Antibody Fv design against an excisionase family DNA binding protein

An arginine, projecting from a helix one turn beyond a tyrosine and a leucine, is the most distinctive residue of this site on an excisionase family DNA binding protein. All structures and binding effects described here are computed predictions, and none is measured.

Target sequence: MAYRPVLLSPSDIAHLIGKPVGTVKRWASEGRITSHDGRYDYLEVRDVATGGIKVPPKRTLQAAA

Starting Fv: VH: QVQLVQSGAEVKKPGASVKVSCKAFGYTFTSNFMHWVRQAPGQGLEWVGWIIPYSGETNYAQKFQGRVTMTRDTSISTAYMELSRLRSDDTAVYYCARLSIGLGALDIWGQGTMVTVSS VL: DIQMTQSPSSVSASVGDRVTIACRASESISNYLNWYQQRPGKAPQLLIYAADNLHSGVPSRFSGSGSGTDFTLTINSLQPEDFATYYCQQNYDMLLTFGGGTKLEIK

Predicted structure:
Amino acid sequence: MAYRPVLLSPSDIAHLIGKPVGTVKRWASEGRITSHDGRYDYLEVRDVATGGIKVPPKRTLQAAA
Amino acid sequence: QVQLVQSGAEVKKPGASVKVSCKAFGYTFTSNFMHWVRQAPGQGLEWVGWIIPYSGETNYAQKFQGRVTMTRDTSISTAYMELSRLRSDDTAVYYCARLSIGLGALDIWGQGTMVTVSS
Amino acid sequence: DIQMTQSPSSVSASVGDRVTIACRASESISNYLNWYQQRPGKAPQLLIYAADNLHSGVPSRFSGSGSGTDFTLTINSLQPEDFATYYCQQNYDMLLTFGGGTKLEIK
Repeated sequence: MAYRPVLLSPSDIAHLIGKPVGTVKRWASEGRITSHDGRYDYLEVRDVATGGIKVPPKRTLQAAA
Repeated sequence: QVQLVQSGAEVKKPGASVKVSCKAFGYTFTSNFMHWVRQAPGQGLEWVGWIIPYSGETNYAQKFQGRVTMTRDTSISTAYMELSRLRSDDTAVYYCARLSIGLGALDIWGQGTMVTVSS
Repeated sequence: DIQMTQSPSSVSASVGDRVTIACRASESISNYLNWYQQRPGKAPQLLIYAADNLHSGVPSRFSGSGSGTDFTLTINSLQPEDFATYYCQQNYDMLLTFGGGTKLEIK
């Protein structure tokens, strides 16, 4: 591990990824992201939200179509 | 229309402090990280740190830990960076820049604030 | 910290040339690599994000490629307005690290 994770509140995470807080908490309850005493690693959540891509690609939207 | 407007140039003596402001226009100030980046004359870009305007949470580059304080006032959509115990090698242009969540990149930069530290 | 090594540090080229600028990360950063252009006396401007996506308004003569540790910026058919310094920057770990820059000089 190259550094200590940046741990943020669910409301900060939600604001930063543009998702409702309930979505962030649901991902945690589903085991998709790790809760650290009610805080979350932004990079872990970002990777779940984008599949490891910072930009929602046109491929993501086109795949849903 | 989306822009970041920074405070004017500063001339300081060694040992003083400087506080640079960065006012956001045309977007929701609390929805993005705000980064600070500096550039010494003739040199490259150096990351100073970020603030989350929503909560005020910060993260600073190790080089600046203990000397820099980043704050914000959400009622006027303004971020601040204060650097204390200034040295001549702190002479630089200081930029604020917004991290776009969708792009994962610094897509809007302030015009820069020149801080000159000389005796 | 993730170190970004940029080469060459400067390049001299003529209008119409193809120029390629390299950026290497000290560890894998997936595609979390951005390119910025800085014209003399101006703030940097975003050019390419996520390794190969052109930012809005960037001419199609610019392109990016790479993933992992090795990335390139290519300018096809260099124009006089491309005279600037170019920086790569990683956004993999929230500690944002820039390459040392490549100064593009037009002969």

Numbering is sequential along each chain. Binder residues are marked VH or VL, and unmarked residues belong to the target. Each round modifies the template, the best design so far, and only improvements are carried forward.

Round 1 combines VH S55N, I101V and G104H with VL M94K. The starting Fv cannot be placed reliably, so the old contacts are unknown. Predicted binding after these changes is stronger, and the variant becomes the template. VH Asn55 grazes Leu8 and Asp12, VH Val101 rests on Leu16 and Ile17, and VH His104 lies against Arg46. VL Lys94 contacts Arg4, Val6 and Leu43, hydrogen bonding to the Arg4 backbone despite their like charges. No single change can be credited.

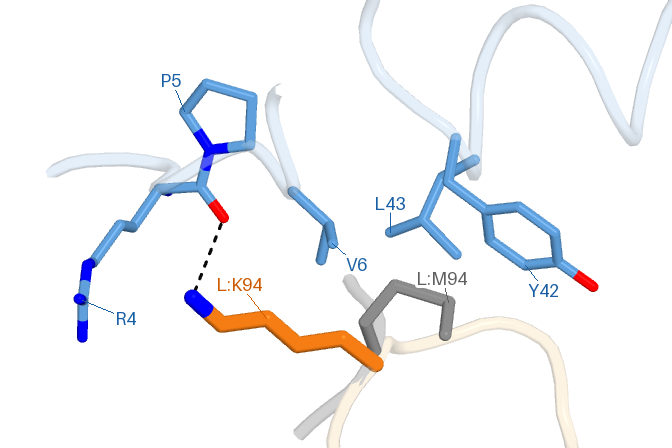
VL M94K beside Arg4, Val6 and Leu43, with the old side chain gray, the new one orange and target residues blue. Each close-up shows one of several predicted models, with close polar atoms joined by dashes; the description keeps to bonds found in a majority of the models.

Round 2 makes VH L99W, where the CDR-H3 leucine just reaches Tyr42. Introduced into this binder, it is a large setback for predicted binding. No dependable complex emerges, perhaps because the indole is too bulky for the base of the loop.

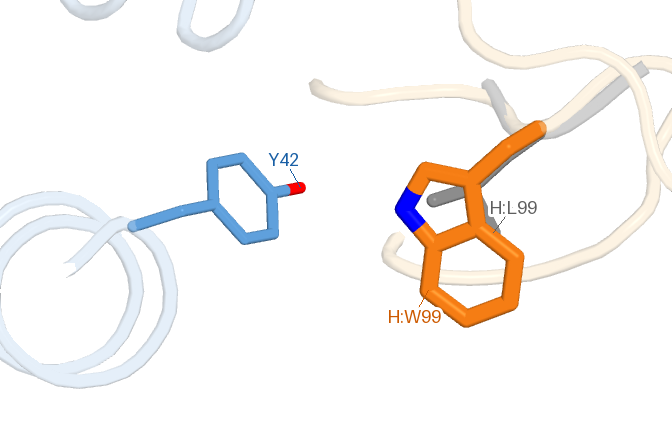
VH L99W near Tyr42, overlaid on the template's pose.

Round 3 combines VH T30L, N32L, F33L and H104E. The VH Thr30 backbone hydrogen bonds to His15, VH Asn32 grazes Leu16, VH Phe33 rests on Leu16 and Tyr42, and VH His104 meets Arg46. Set against the template, the variant is modelled as a far weaker binder. Its placement is uncertain, and the loss cannot be divided among the changes.

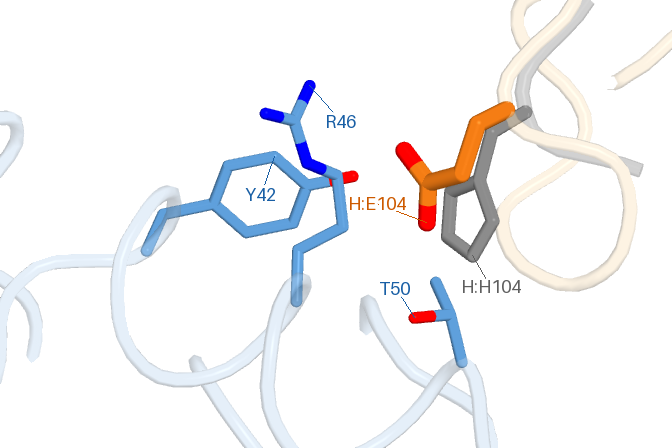
VH H104E near Tyr42, Arg46 and Thr50, overlaid on the template's pose.

Round 4 makes VL D93M, replacing a CDR-L3 aspartate that brushes Leu43. With methionine in place, the Fv is expected to bind far worse. It no longer docks convincingly, which so slight a contact does not explain.

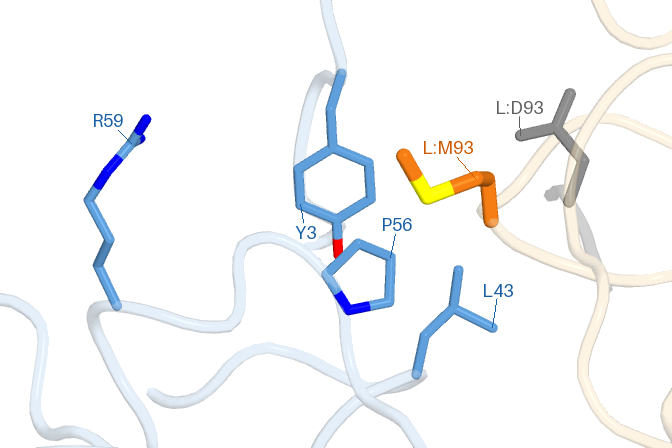
VL D93M with Tyr3, Leu43, Pro56 and Arg59.

Round 5 tries VL D93Q at the same aspartate beside Leu43. Predicted binding after this change is weaker. The pose is again unresolved. Since glutamine is polar but neutral, both replacements suggest that the negative charge matters.

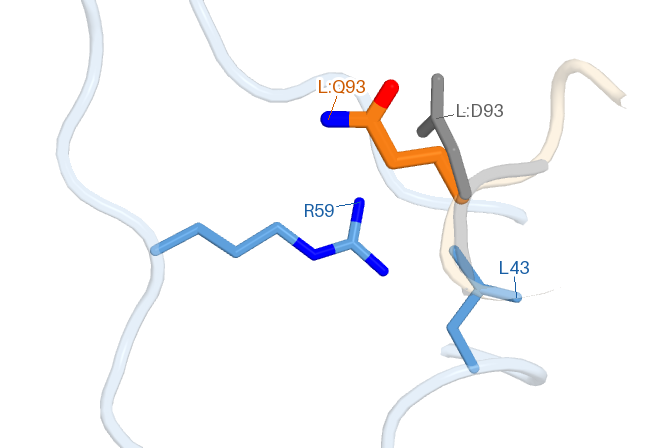
VL D93Q with Leu43 and Arg59, overlaid on the template's pose.

Round 6 pairs VH I52K with VL K94Y. The isoleucine sits against Leu8 and Leu16, while the lysine bonds to the Arg4 backbone and contacts Val6 and Leu43. Together the changes are a large setback for computed binding, leaving no reliable pose. A charge between two leucines could be costly, but neither change is tested alone.

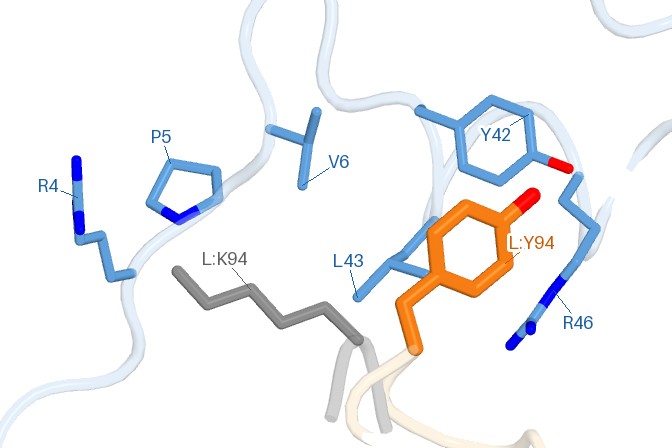
VL K94Y near Arg4, Val6 and Leu43, overlaid on the template's pose.

Round 7 makes VH E57T in CDR-H2, where glutamate skims Val6, Leu7 and Leu8. The variant is a stronger predicted binder than the template and replaces it. Threonine only brushes Leu8, but VH Asn55 gains a hydrogen bond to Asp12. Removing a long acidic side chain may help the loop settle against this hydrophobic stretch and the nearby aspartate.

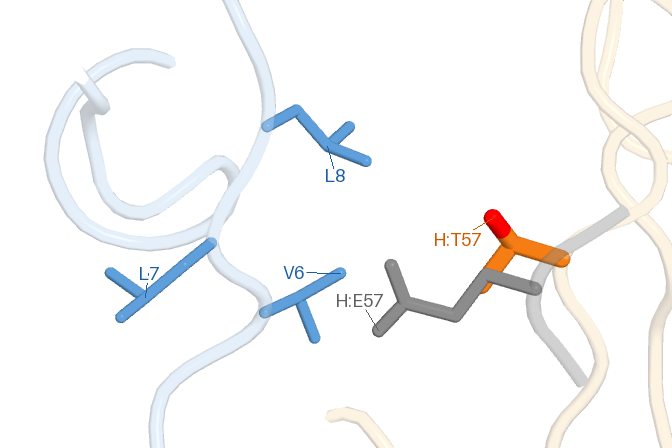
VH E57T beside Val6, Leu7 and Leu8.

Round 8 makes VL D93G, removing the side chain that grazes Leu43. With glycine here, the Fv is expected to bind worse. The light Leu43 contact persists, the pose moves, and VL Ala50 meets Ile53. Loss of charge again fits, possibly compounded by a looser loop.

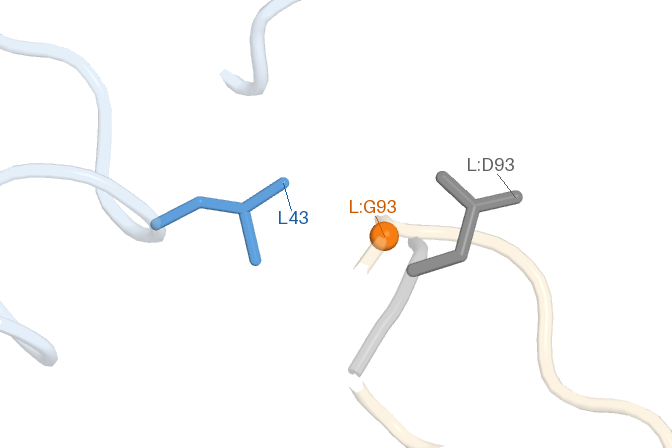
VL D93G beside Leu43.

Round 9 makes VL Y32M in CDR-L1. The tyrosine lies against Arg46 and Asp47 and hydrogen bonds to the latter. Modelled binding afterwards is much weaker. The Fv shifts, methionine meets Lys54 instead, and VL Lys94 loses its bond to the Arg4 backbone. The ring and hydroxyl probably locate VL on this helix, and methionine supplies neither.

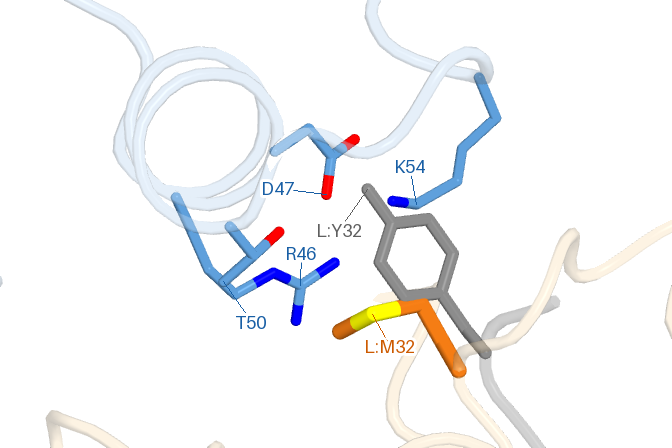
VL Y32M with Arg46, Asp47, Thr50 and Lys54.

Round 10 makes VH F33L alone, at the CDR-H1 ring touching Leu16 and Tyr42. It is a major setback for predicted binding, and the complex becomes ill defined. Hydrophobicity alone seems insufficient, as leucine lacks the broad, flat face that phenylalanine offers these residues.

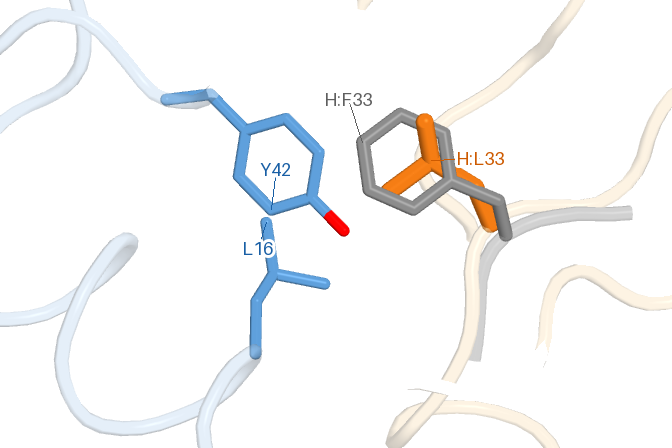
VH F33L beside Leu16 and Tyr42.

Round 11 pairs VH S31G and V101Y. The serine grazes His15 and Leu16, and the valine now rests on Ile17. Compared with the template, the variant is a stronger binder in the model, and both changes are kept. Glycine retains the same faint contacts, while VH Tyr101 spans Ile17, Arg46 and Thr50 and bonds through its backbone to Arg46. The larger ring plausibly bridges the two helices, although its effect is not isolated.

The pose also adjusts. VH Phe33 trades Leu16 for Val6, VH Asn55 closes against Asp12, and VL Asp93 reaches Tyr3. Arg46 loses its contact with VL Tyr32 and its bond to the VL Asn91 backbone.

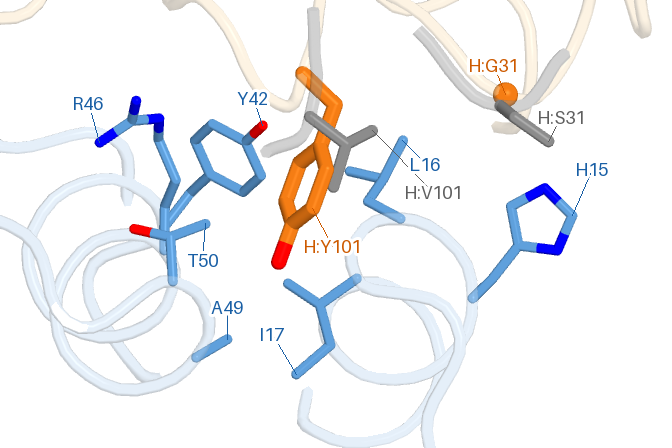
VH V101Y and S31G with His15, Leu16, Ile17, Arg46 and Thr50.

Round 12 makes VH G31S, restoring serine where glycine skims His15 and Leu16. With serine back, the Fv is predicted to bind worse. Local contacts are unchanged, but VH Phe33 loses Val6, VL Asp93 loses its packing against Arg4, and VL Lys94 loses its main-chain bond with Arg4. VH His104 gains Thr50 and VL Lys94 gains Val6. Glycine therefore contributes in this template, perhaps through the backbone shape it allows.

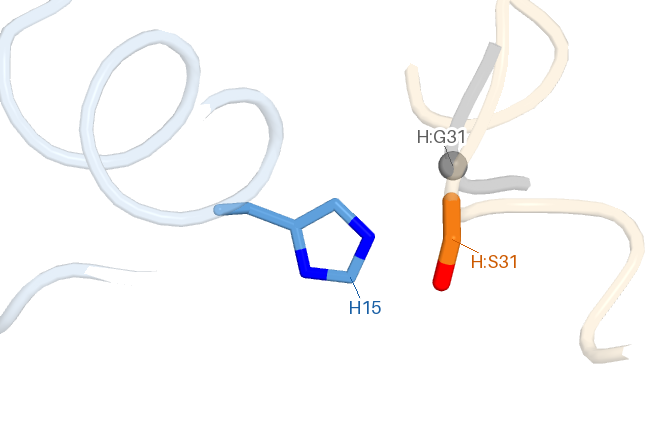
VH G31S beside His15.

Round 13 repeats VL D93G, now that the aspartate lies against Tyr3 and Arg4. Computed binding after the change is far weaker, with no trustworthy pose. The penalty exceeds that of round 8, plausibly because the acidic side chain now has an arginine partner.

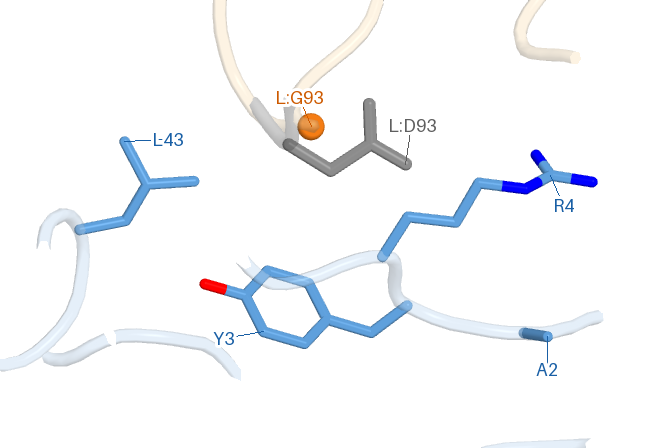
VL D93G with Ala2, Tyr3, Arg4 and Leu43, overlaid on the template's pose.

Round 14 combines VH I52F, L103R and H104S with VL D93Q. VH Ile52 contacts Leu8 and Leu16, VH Leu103 has no consistent partner, VH His104 meets Arg46, and VL Asp93 meets Tyr3 and Arg4. The set is a large setback for modelled binding. The Fv docks differently, with VH Phe52 on Val6, Leu16 and Tyr42, VH Ser104 against Lys54, VH Arg103 grazing that lysine, and VL Gln93 disengaged. Losing the aspartate probably contributes, though any of the changes could share responsibility.

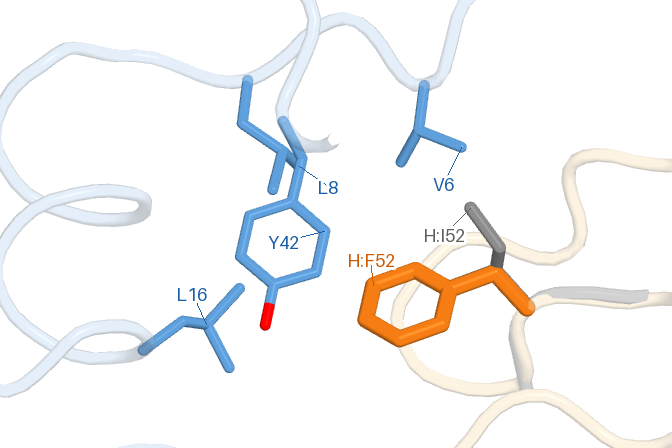
VH I52F with Val6, Leu8, Leu16 and Tyr42, the template overlaid on the variant's pose.

Round 15 makes VL N91Q at a CDR-L3 asparagine with no lasting target contact. Set against the template, the variant is a stronger predicted binder and is carried forward. Glutamine just reaches Leu43, VH His104 and VL Tyr32 both close onto that leucine, and VH Thr30 gains a hydrogen bond to His15. The extra methylene may act mainly by settling its neighbours.

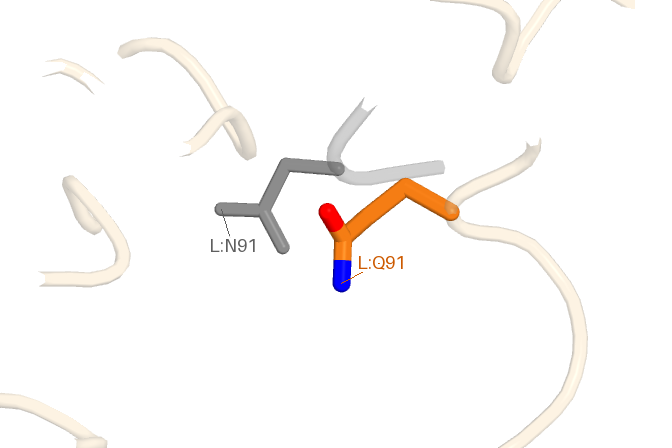
VL N91Q, with no target residue near enough to draw.

Round 16 pairs VL Y32S and Y49M. VL Tyr32 contacts Leu43 and hydrogen bonds to Asp47, while framework VL Tyr49 lies against Lys54. With both changes in place, the Fv is expected to bind far worse. Neither new residue holds a target contact, the pose moves, and VL Lys94 loses Pro5. Losing VL Tyr32 may suffice, as round 9 suggests, so the role of VL Tyr49 remains open.

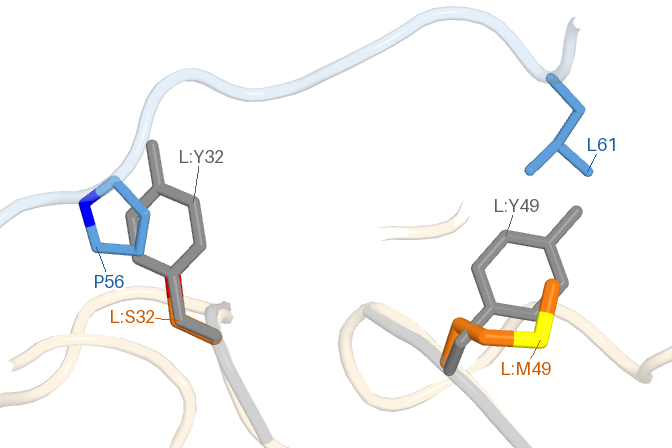
VL Y32S and Y49M with Pro56 and Leu61, the template overlaid on the variant's pose.

The best design is that of round 15, carrying VH S31G, S55N, E57T, I101Y and G104H with VL N91Q and M94K. It is predicted to bind far better than the start, through a confidently modelled interface.

Final Fv: VH: QVQLVQSGAEVKKPGASVKVSCKAFGYTFTGNFMHWVRQAPGQGLEWVGWIIPYNGTTNYAQKFQGRVTMTRDTSISTAYMELSRLRSDDTAVYYCARLSYGLHALDIWGQGTMVTVSS VL: DIQMTQSPSSVSASVGDRVTIACRASESISNYLNWYQQRPGKAPQLLIYAADNLHSGVPSRFSGSGSGTDFTLTINSLQPEDFATYYCQQQYDKLLTFGGGTKLEIK

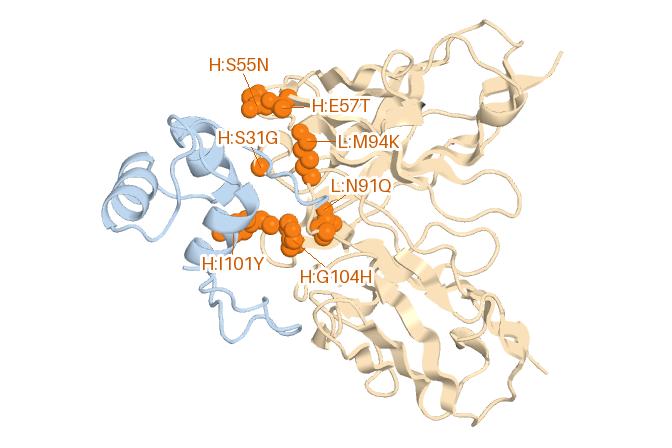
The final complex, with the target pale blue, the binder pale orange and side chains that differ from the start as orange spheres.

The predictions favor aromatic side chains against the helix bearing Arg46. Single changes support VH Phe33, on Tyr42 and Val6, and VL Tyr32, which covers Leu43 and bonds to Asp47. VH Tyr101 and VH His104 lie against Arg46 itself, though both are tested only in combinations. Along the other helix and its preceding loop, the model places hydrophobic VH Ile52 on Leu8 and Leu16, with polar VH Asn55 and VH Thr30 bonding to Asp12 and His15.

At the target's N-terminal loop, the predictions favor acidic VL Asp93, which forms a salt bridge with Arg4, beside a main-chain bond from VL Lys94. They also favor VH Gly31, VH Thr57 and VL Gln91, which touch little and seem to help other residues engage. They disfavor removing the VL Asp93 charge, replacing the rings of VH Phe33 or VL Tyr32 with nonaromatic side chains, and enlarging VH Leu99 to tryptophan.